The starting design is a nanobody set against a helical surface of an Hpt domain-containing protein from Hyphomicrobiales, with all three CDRs in contact. Residues are numbered sequentially along each chain, not by an antibody scheme.

Target: MSGPTSGSIHNRFRKRCRREHDWIDELINRNEPLSSDEEAELILRVHSLAGAGGTFGYPEISERALRTEQVMRETSCTGPESREAVEALLQALEAAAEE

Starting nanobody: QVQLVESGGGLVQAGGSLRLSCAASGLTSIPLLMGWFRQAPGKEREFVAAINFLGNTNYADSVKGRFTISRDNSKNTQYLQMNSLKPEDTAVYYCAADLFSDDAKPKEYLYWGQGTQVTVSS

Computed backbone of the complex, before any changes:
């Protein structure tokens, strides 16, 4: 099994960004309350993005994910401040995915 | 900068148990996927078990029912409990972690440990 290459690593991260974007976007916009499992999953995905973005050259993803996680933990996952933070994170994820 | 360090390997009689640990340092957050692979002398490295960040698991058929993978996200540590060990389980066991895929059988993991020897005598 060959190790990762620079192009392979970037392609894998861009694919992750598309997947995370689509999952988060669908969850936030479906007009239903989140279950406790869904909230936990959302927070974990956002937390992981905060750590991964800067590592792979996308510091805006890390910054917006950190902000999103902070707001979600301090308020709620679907309150107006969290929705605003999520929208900013989604824009960064989409930009990375389309590179 | 990221290091995965396995521990808990050793020599055990068939039918016995061992618990492997893999501690990660230098990671910035929770990996989406953590797993274990093993390699016996003269053989290809093979998948053993994986656990994603939600706790969903997958196991190779040869270890189902005998091995249990778990993780502690607060410590970036994963564990492999190996029960009912057989001589065929003798191998170097490698832990791995990935930041890109959460499916149980990715083709590549980004980070790998150095390996720990498990020897099961009959």
């Amino acid at each position: 099994m060959s190790g990762p290459t620079s192009g392979s690593i970037h392609n894998r991260f861009r694919k992750r960004c598309r997947r995370e974007h689509d999952w988060i976007d669908e969850l936030i916009n479906r007009n239903e309350p989140l279950s406790s499992d869904e909230e936990a999953e959302l927070i974990l995905r956002v937390h992981s993005l905060a750590g991964a973005g800067g590592t792979f050259g996308y510091p805006e993803i890390s910054e917006r994910a950190l902000r999103t996680e902070q707001v979600m933990r301090e308020t709620s996952c679907t309150g107006p401040e969290s929705r605003e933070a999520v929208e900013a994170l989604l824009q960064a994820l989409e930009a990375a995915a389309e590179e | 900068q990221v290091q995965l360090v396995e521990s808990g390997g050793g020599l055990v009689q068939a039918g016995g148990s061992l618990r492997l640990s893999c501690a990660a340092s230098g990671l910035t957050s929770i990996p989406l996927l953590m797993g274990w692979f093993r390699q016996a002398p003269g053989k290809e490295r093979e998948f053993v078990a994986a656990i994603n960040f939600l706790g969903n698991t997958n196991y190779a058929d040869s270890v189902k029912g005998r091995f249990t993978i778990s993780r502690d996200n607060s410590k970036n540590t994963q564990y492999l409990q190996m029960n009912s060990l057989k001589p065929e389980d003798t191998a170097v066991y490698y832990c791995a972690a990935d930041l890109f895929s959460d499916d149980a059988k990715p083709k590549e993991y980004l980070y790998w440990g150095q390996g720990t020897q498990v020897t099961v005598s009959s």

In CDR1, Thr28, Ser29 and Ile30 lie along the target's His47, Ser48 and Gly51, and Leu32 reaches its Arg16. CDR2 rests on the target's Glu41, Leu44 and Arg45. CDR3 covers a nonpolar patch formed by Ile9, Phe13 and Phe56, bordered by Arg12, Arg16 and Arg19. All the structures and effects here are computed, and none has been checked by experiment.

The first mutant combines L32F and L54F, replacing leucines that touch the target's Arg16 and Glu41. It underperforms badly in silico, and no reliable binding pose emerges. The rings may be too bulky, though either mutation could be responsible.

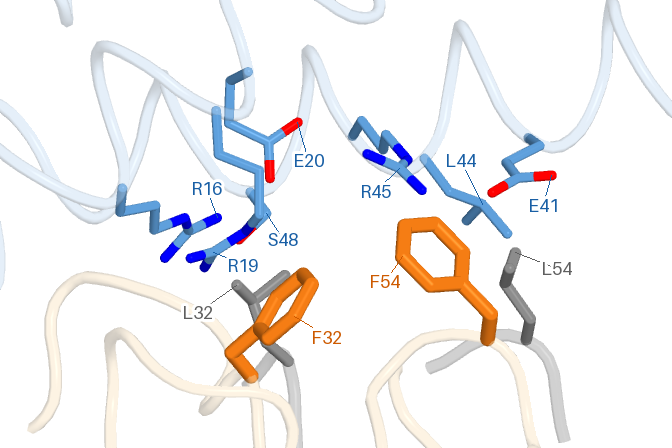
L32F and L54F near the target's Arg16 and Glu41, with old side chains gray, new ones orange and target residues blue. Throughout, dashed lines are the polar contacts of just the one model drawn; only those that persist from model to model count as bonds in the text.

L99D and F100M alter CDR3. Leu99 touches the target's Phe56 and hydrogen-bonds through its backbone to Arg16, while Phe100 sits against Ile9, Arg12, Phe13 and Phe56, its backbone bonded to Arg19. The pair is predicted to be harmless, with no real gain, and is not kept. All those contacts survive, suggesting that methionine's flexible, nonpolar chain can stand in for the ring.

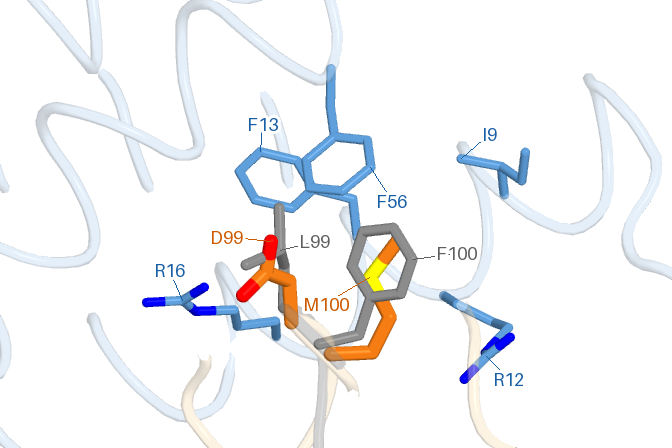
F100M and L99D with the target's Ile9, Arg12, Phe13, Arg16 and Phe56.

I30R and F100Y change the residue against the target's His47 and the ring on its nonpolar patch. Predicted affinity is far lower, and the placement becomes uncertain. A new positive charge may suit this arginine-rich face poorly, and so may a hydroxyl on the patch.

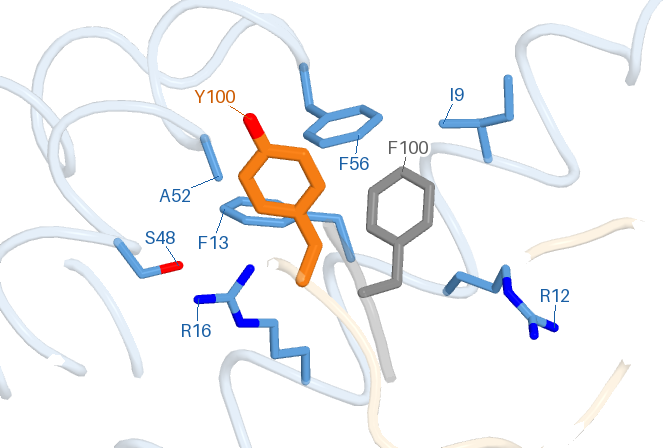
F100Y with the target's Ile9, Arg12, Phe13 and Phe56.

F100D replaces the same ring, alongside D102Q at a residue with no consistent target contact. This is expected to hurt greatly, and the complex cannot be modelled with confidence. Putting a short, charged side chain on a nonpolar surface is the likelier cause.

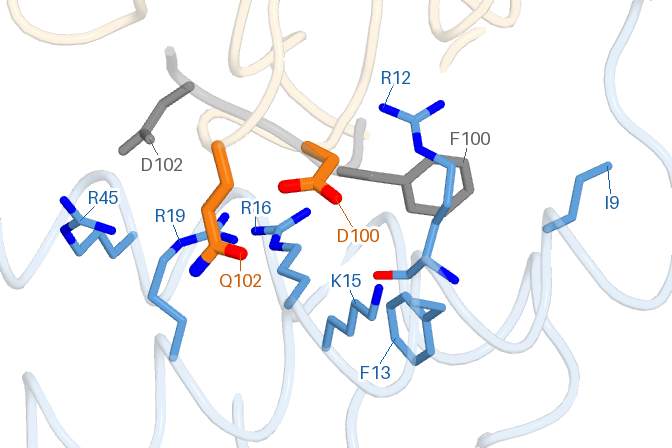
F100D and D102Q laid onto the earlier design's pose, near the target's Phe13, Arg19 and Arg45.

L54P changes the leucine on the target's Glu41, and S101A a serine that only grazes Arg12 and Arg19. The mutant is predicted to be very harmful, with no dependable pose. Proline restricts the backbone and could distort CDR2, although the serine's loss may also matter.

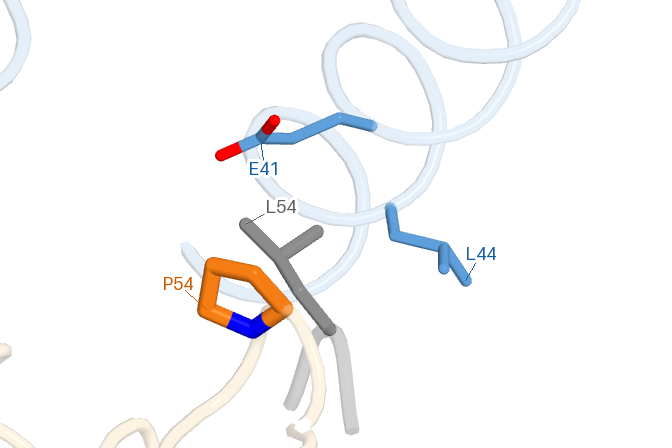
L54P beside the target's Glu41 and Leu44.

L54V, on its own, shortens that same side chain against Glu41. Predicted affinity is about unchanged, and the starting design remains the running best. Valine still touches Glu41, so a smaller aliphatic group seems sufficient, even though hydrogen bonds from the binder's Ser29 and Glu108 drop out.

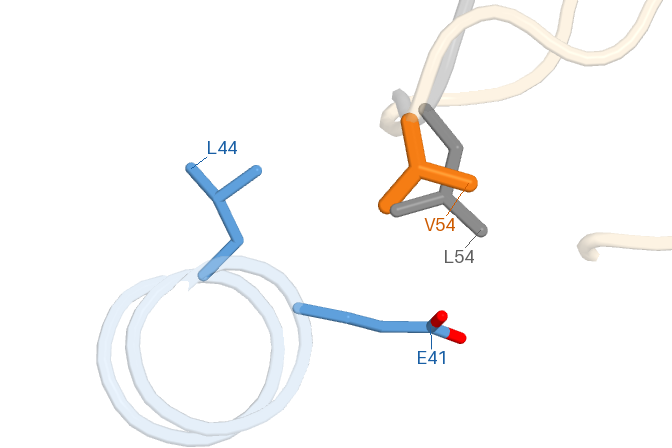
L54V beside the target's Glu41 and Leu44.

F100N returns to the ring on the nonpolar patch, paired with Y111V, whose tyrosine makes no regular target contact. Together they underperform by a wide margin in silico. Asn100 keeps the backbone bond to Arg19 and touches Arg16, but no longer reaches Ile9. A small amide probably covers the patch poorly, though Val111, still out of contact, might affect the loop's support.

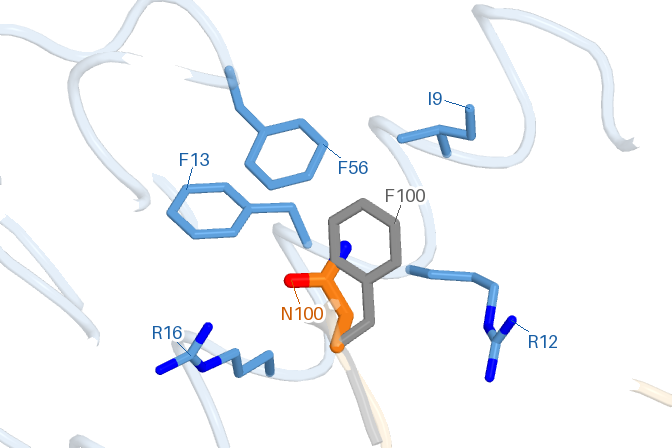
F100N with the target's Ile9, Arg12, Phe13, Arg16 and Phe56.

P106S replaces a CDR3 proline that has no stable contact with the target. It is expected to help, and the mutant becomes the running best. Ser106 makes no steady contact either, but the binder's Glu108 trades its backbone bond to Arg12 for a salt bridge, while Ile30 loses its backbone bond to Ser48. The benefit appears indirect, perhaps because a freer loop presents its acidic residues better.

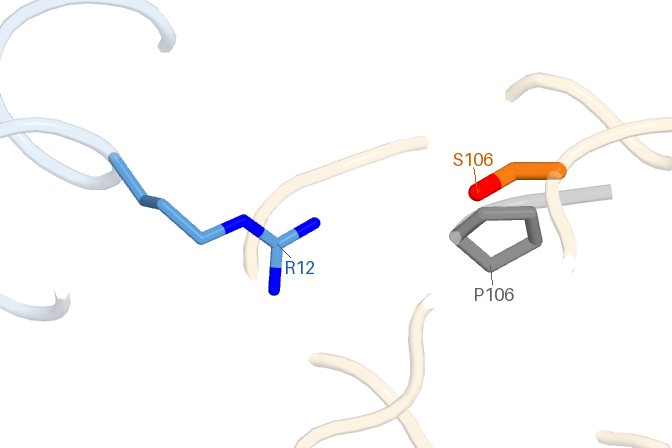
P106S shown with the target's Arg12.

D102E and A104P come next. In the running best, Asp102 forms a salt bridge with the target's Arg45, and Ala104 has no lasting contact. Predicted affinity is higher, and both mutations are carried forward. Glu102 pairs with Arg19 as well as Arg45, despite lying near the like-charged Glu20, and the binder's Ile30 regains its bond to Ser48. Glutamate's extra reach is a plausible explanation, but Pro104 could contribute by stiffening the loop without touching the target.

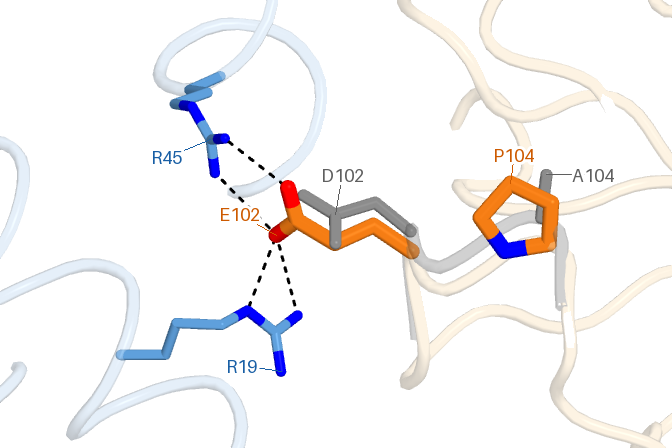
D102E and A104P with the target's Arg19 and Arg45.

I30L and D98E are both conservative. Ile30 now rests on the target's Leu44 and Ser48, and Asp98 pairs with Arg12. This mutant outperforms the running best in silico and takes its place. Leu30 lies against His47 and Ser48 with the backbone bond intact, and Glu98 keeps the salt bridge. Elsewhere, the binder's Phe53 gains contact with Glu41, while Glu108 reverts to a backbone bond with Arg12. The fit may be subtly better, but the contacts do not single out either mutation.

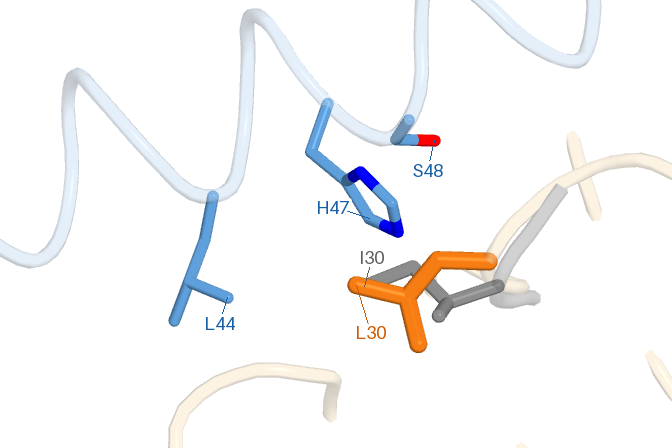
I30L with the target's Leu44, His47 and Ser48.

S29N and L30Y change neighbours in CDR1. Ser29 hydrogen-bonds to both the backbone and side chain of the target's Ser48 and touches Gly51 and Ala52, while Leu30 lies on His47 and Ser48. The pair is expected to hurt substantially. Asn29 bonds to Ala52 and Thr55 instead, Tyr30 adds contact with Leu44, and the binder's Thr28 loses its bonds to Gly51 and Thr55. The larger side chains seem to disturb a closely fitted network.

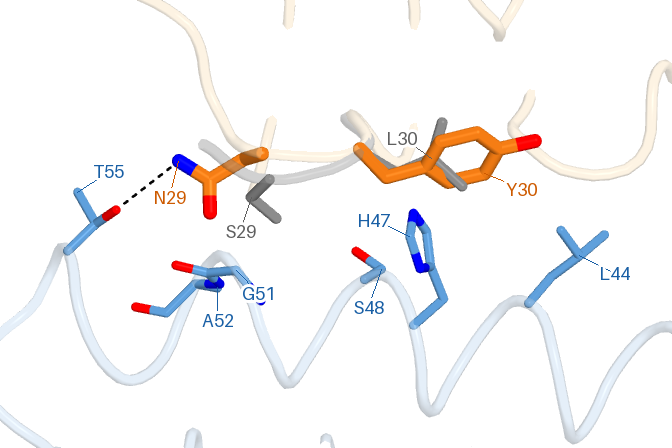
S29N and L30Y along the target's Leu44, His47, Ser48, Gly51, Ala52 and Thr55.

S29L alone replaces the serine bonded to Ser48. Predicted affinity falls sharply. Leu29 still touches Gly51 and Ala52 but has no hydroxyl to offer, and the binder also loses the bonds from Thr28 to Gly51 and from Leu30 to Ser48. A small hydrogen-bonding residue apparently holds this whole stretch close to the helix.

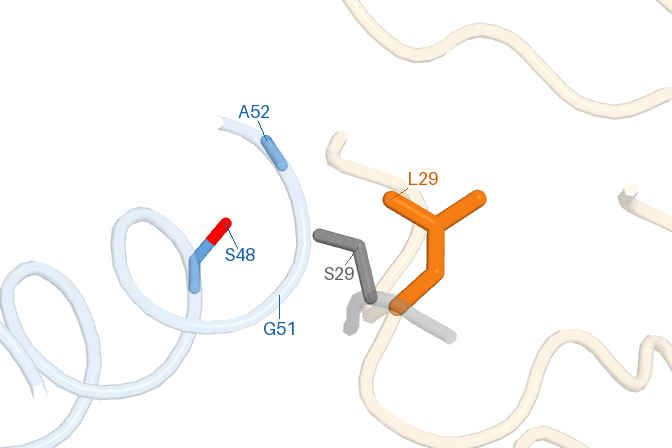
S29L with the target's Ser48, Gly51 and Ala52.

L30T and F53Q replace the leucine on His47 and Ser48 and the ring spanning the target's Glu41, Leu44 and Arg45. They are predicted to be severely harmful, leaving the binding mode unresolved. Both remove nonpolar surface, which probably weakens packing along this helix.

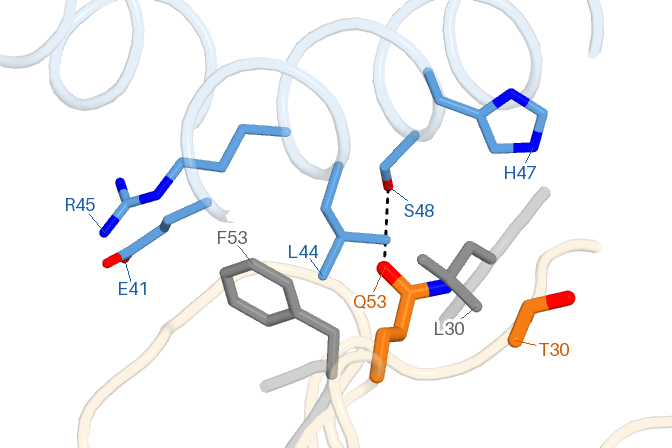
F53Q and L30T with the target's Glu41, Leu44, Arg45, His47 and Ser48.

L30P changes that leucine again, while E102D shortens the acid bridging the target's Arg19 and Arg45. The mutant strongly underperforms in silico. Pro30, which lacks a backbone NH, loses steady contact, the neighbouring Ser29 loses its bonds to Ser48, and Asp102 reaches only Arg45. Both losses could matter, and new packing elsewhere does not compensate.

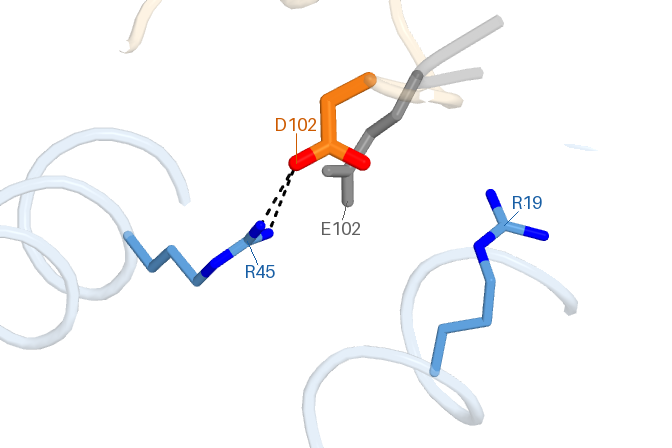
E102D with the target's Arg19 and Arg45.

L54Y and L110F put rings in place of the leucine on Glu41 and the leucine on Ile9 and Phe56. Predicted affinity is much lower, and no convincing pose is found. Crowding is possible at either site. Both mutants with an aromatic residue at position 54 fare poorly, but each carries another mutation.

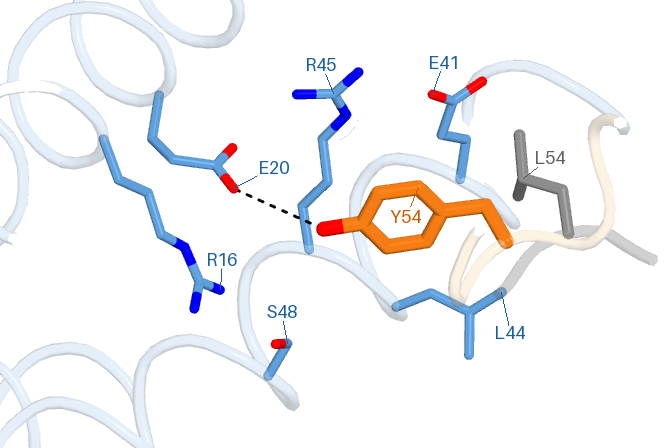
L54Y with the target's Glu41, Leu44 and Arg45.

L32Q swaps the leucine against the target's Arg16 for a polar residue of similar size. It is expected to hurt a great deal, and the nanobody no longer settles into a reliable position. Leucine may be needed to pack against the arginine's aliphatic stem, or to support the binder's own loops.

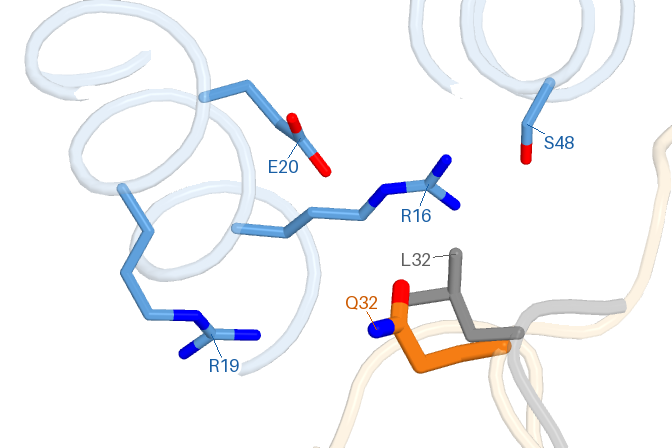
L32Q with the target's Arg16, Arg19, Glu20 and Ser48.

T28L and F100Y replace the threonine bonded to the target's Gly51 and Thr55 and the ring on the nonpolar patch. The combination is predicted to be highly harmful. Leu28 merely brushes its former partners, and the binder's Ser29 loses its bond to the Ser48 side chain, whereas Tyr100 keeps the phenylalanine's contacts. That points toward the lost threonine hydroxyl, but does not clear tyrosine, which appears only in mutants that fare badly.

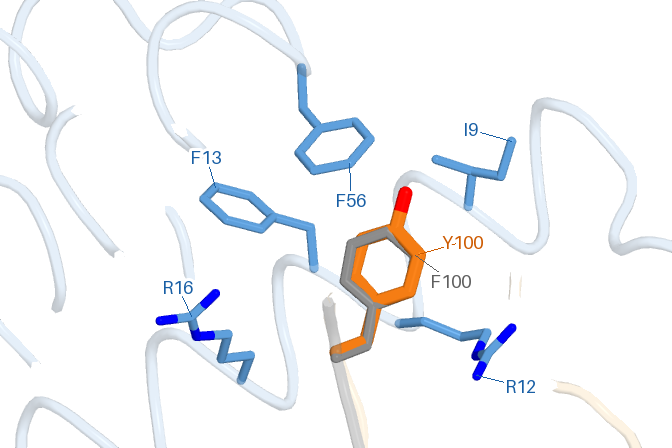
F100Y with the target's Ile9, Arg12, Phe13, Arg16 and Phe56.

The best design overall carries I30L, D98E, D102E, A104P and P106S. Its interface is modelled with confidence, and its predicted affinity is far higher than that of the starting design.

Final nanobody: QVQLVESGGGLVQAGGSLRLSCAASGLTSLPLLMGWFRQAPGKEREFVAAINFLGNTNYADSVKGRFTISRDNSKNTQYLQMNSLKPEDTAVYYCAAELFSEDPKSKEYLYWGQGTQVTVSS

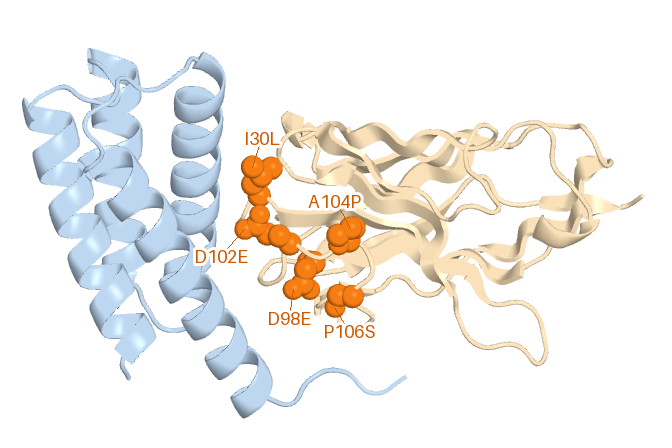
The final complex, with the target pale blue, the binder pale orange and side chains that differ from the start as orange spheres.

Against this target, the predictions favor a binder that combines close hydrogen bonding, nonpolar packing and well-placed acids. Along the target's Ser48, Gly51 and Thr55, they favor small hydroxyl-bearing residues, Thr28 and Ser29, followed by leucine at position 30. Leu32 suits Arg16, Phe53 covers Leu44 and its neighbours, and either leucine or valine serves at position 54. The patch of Ile9, Phe13 and Phe56 calls for a sizeable nonpolar residue at position 100, phenylalanine or possibly methionine, with Leu110 alongside. The surrounding arginines are met by glutamates, Glu98 for Arg12 and Glu102 for both Arg19 and Arg45. Away from the contact surface, serine is preferred to proline at position 106.

The clearest things to avoid, each tested alone, are leucine at position 29 and glutamine at position 32. Paired mutations argue more tentatively against losing the hydroxyl at 28, small polar residues at 100, a polar residue at 53, and rings or proline at 30 and 54.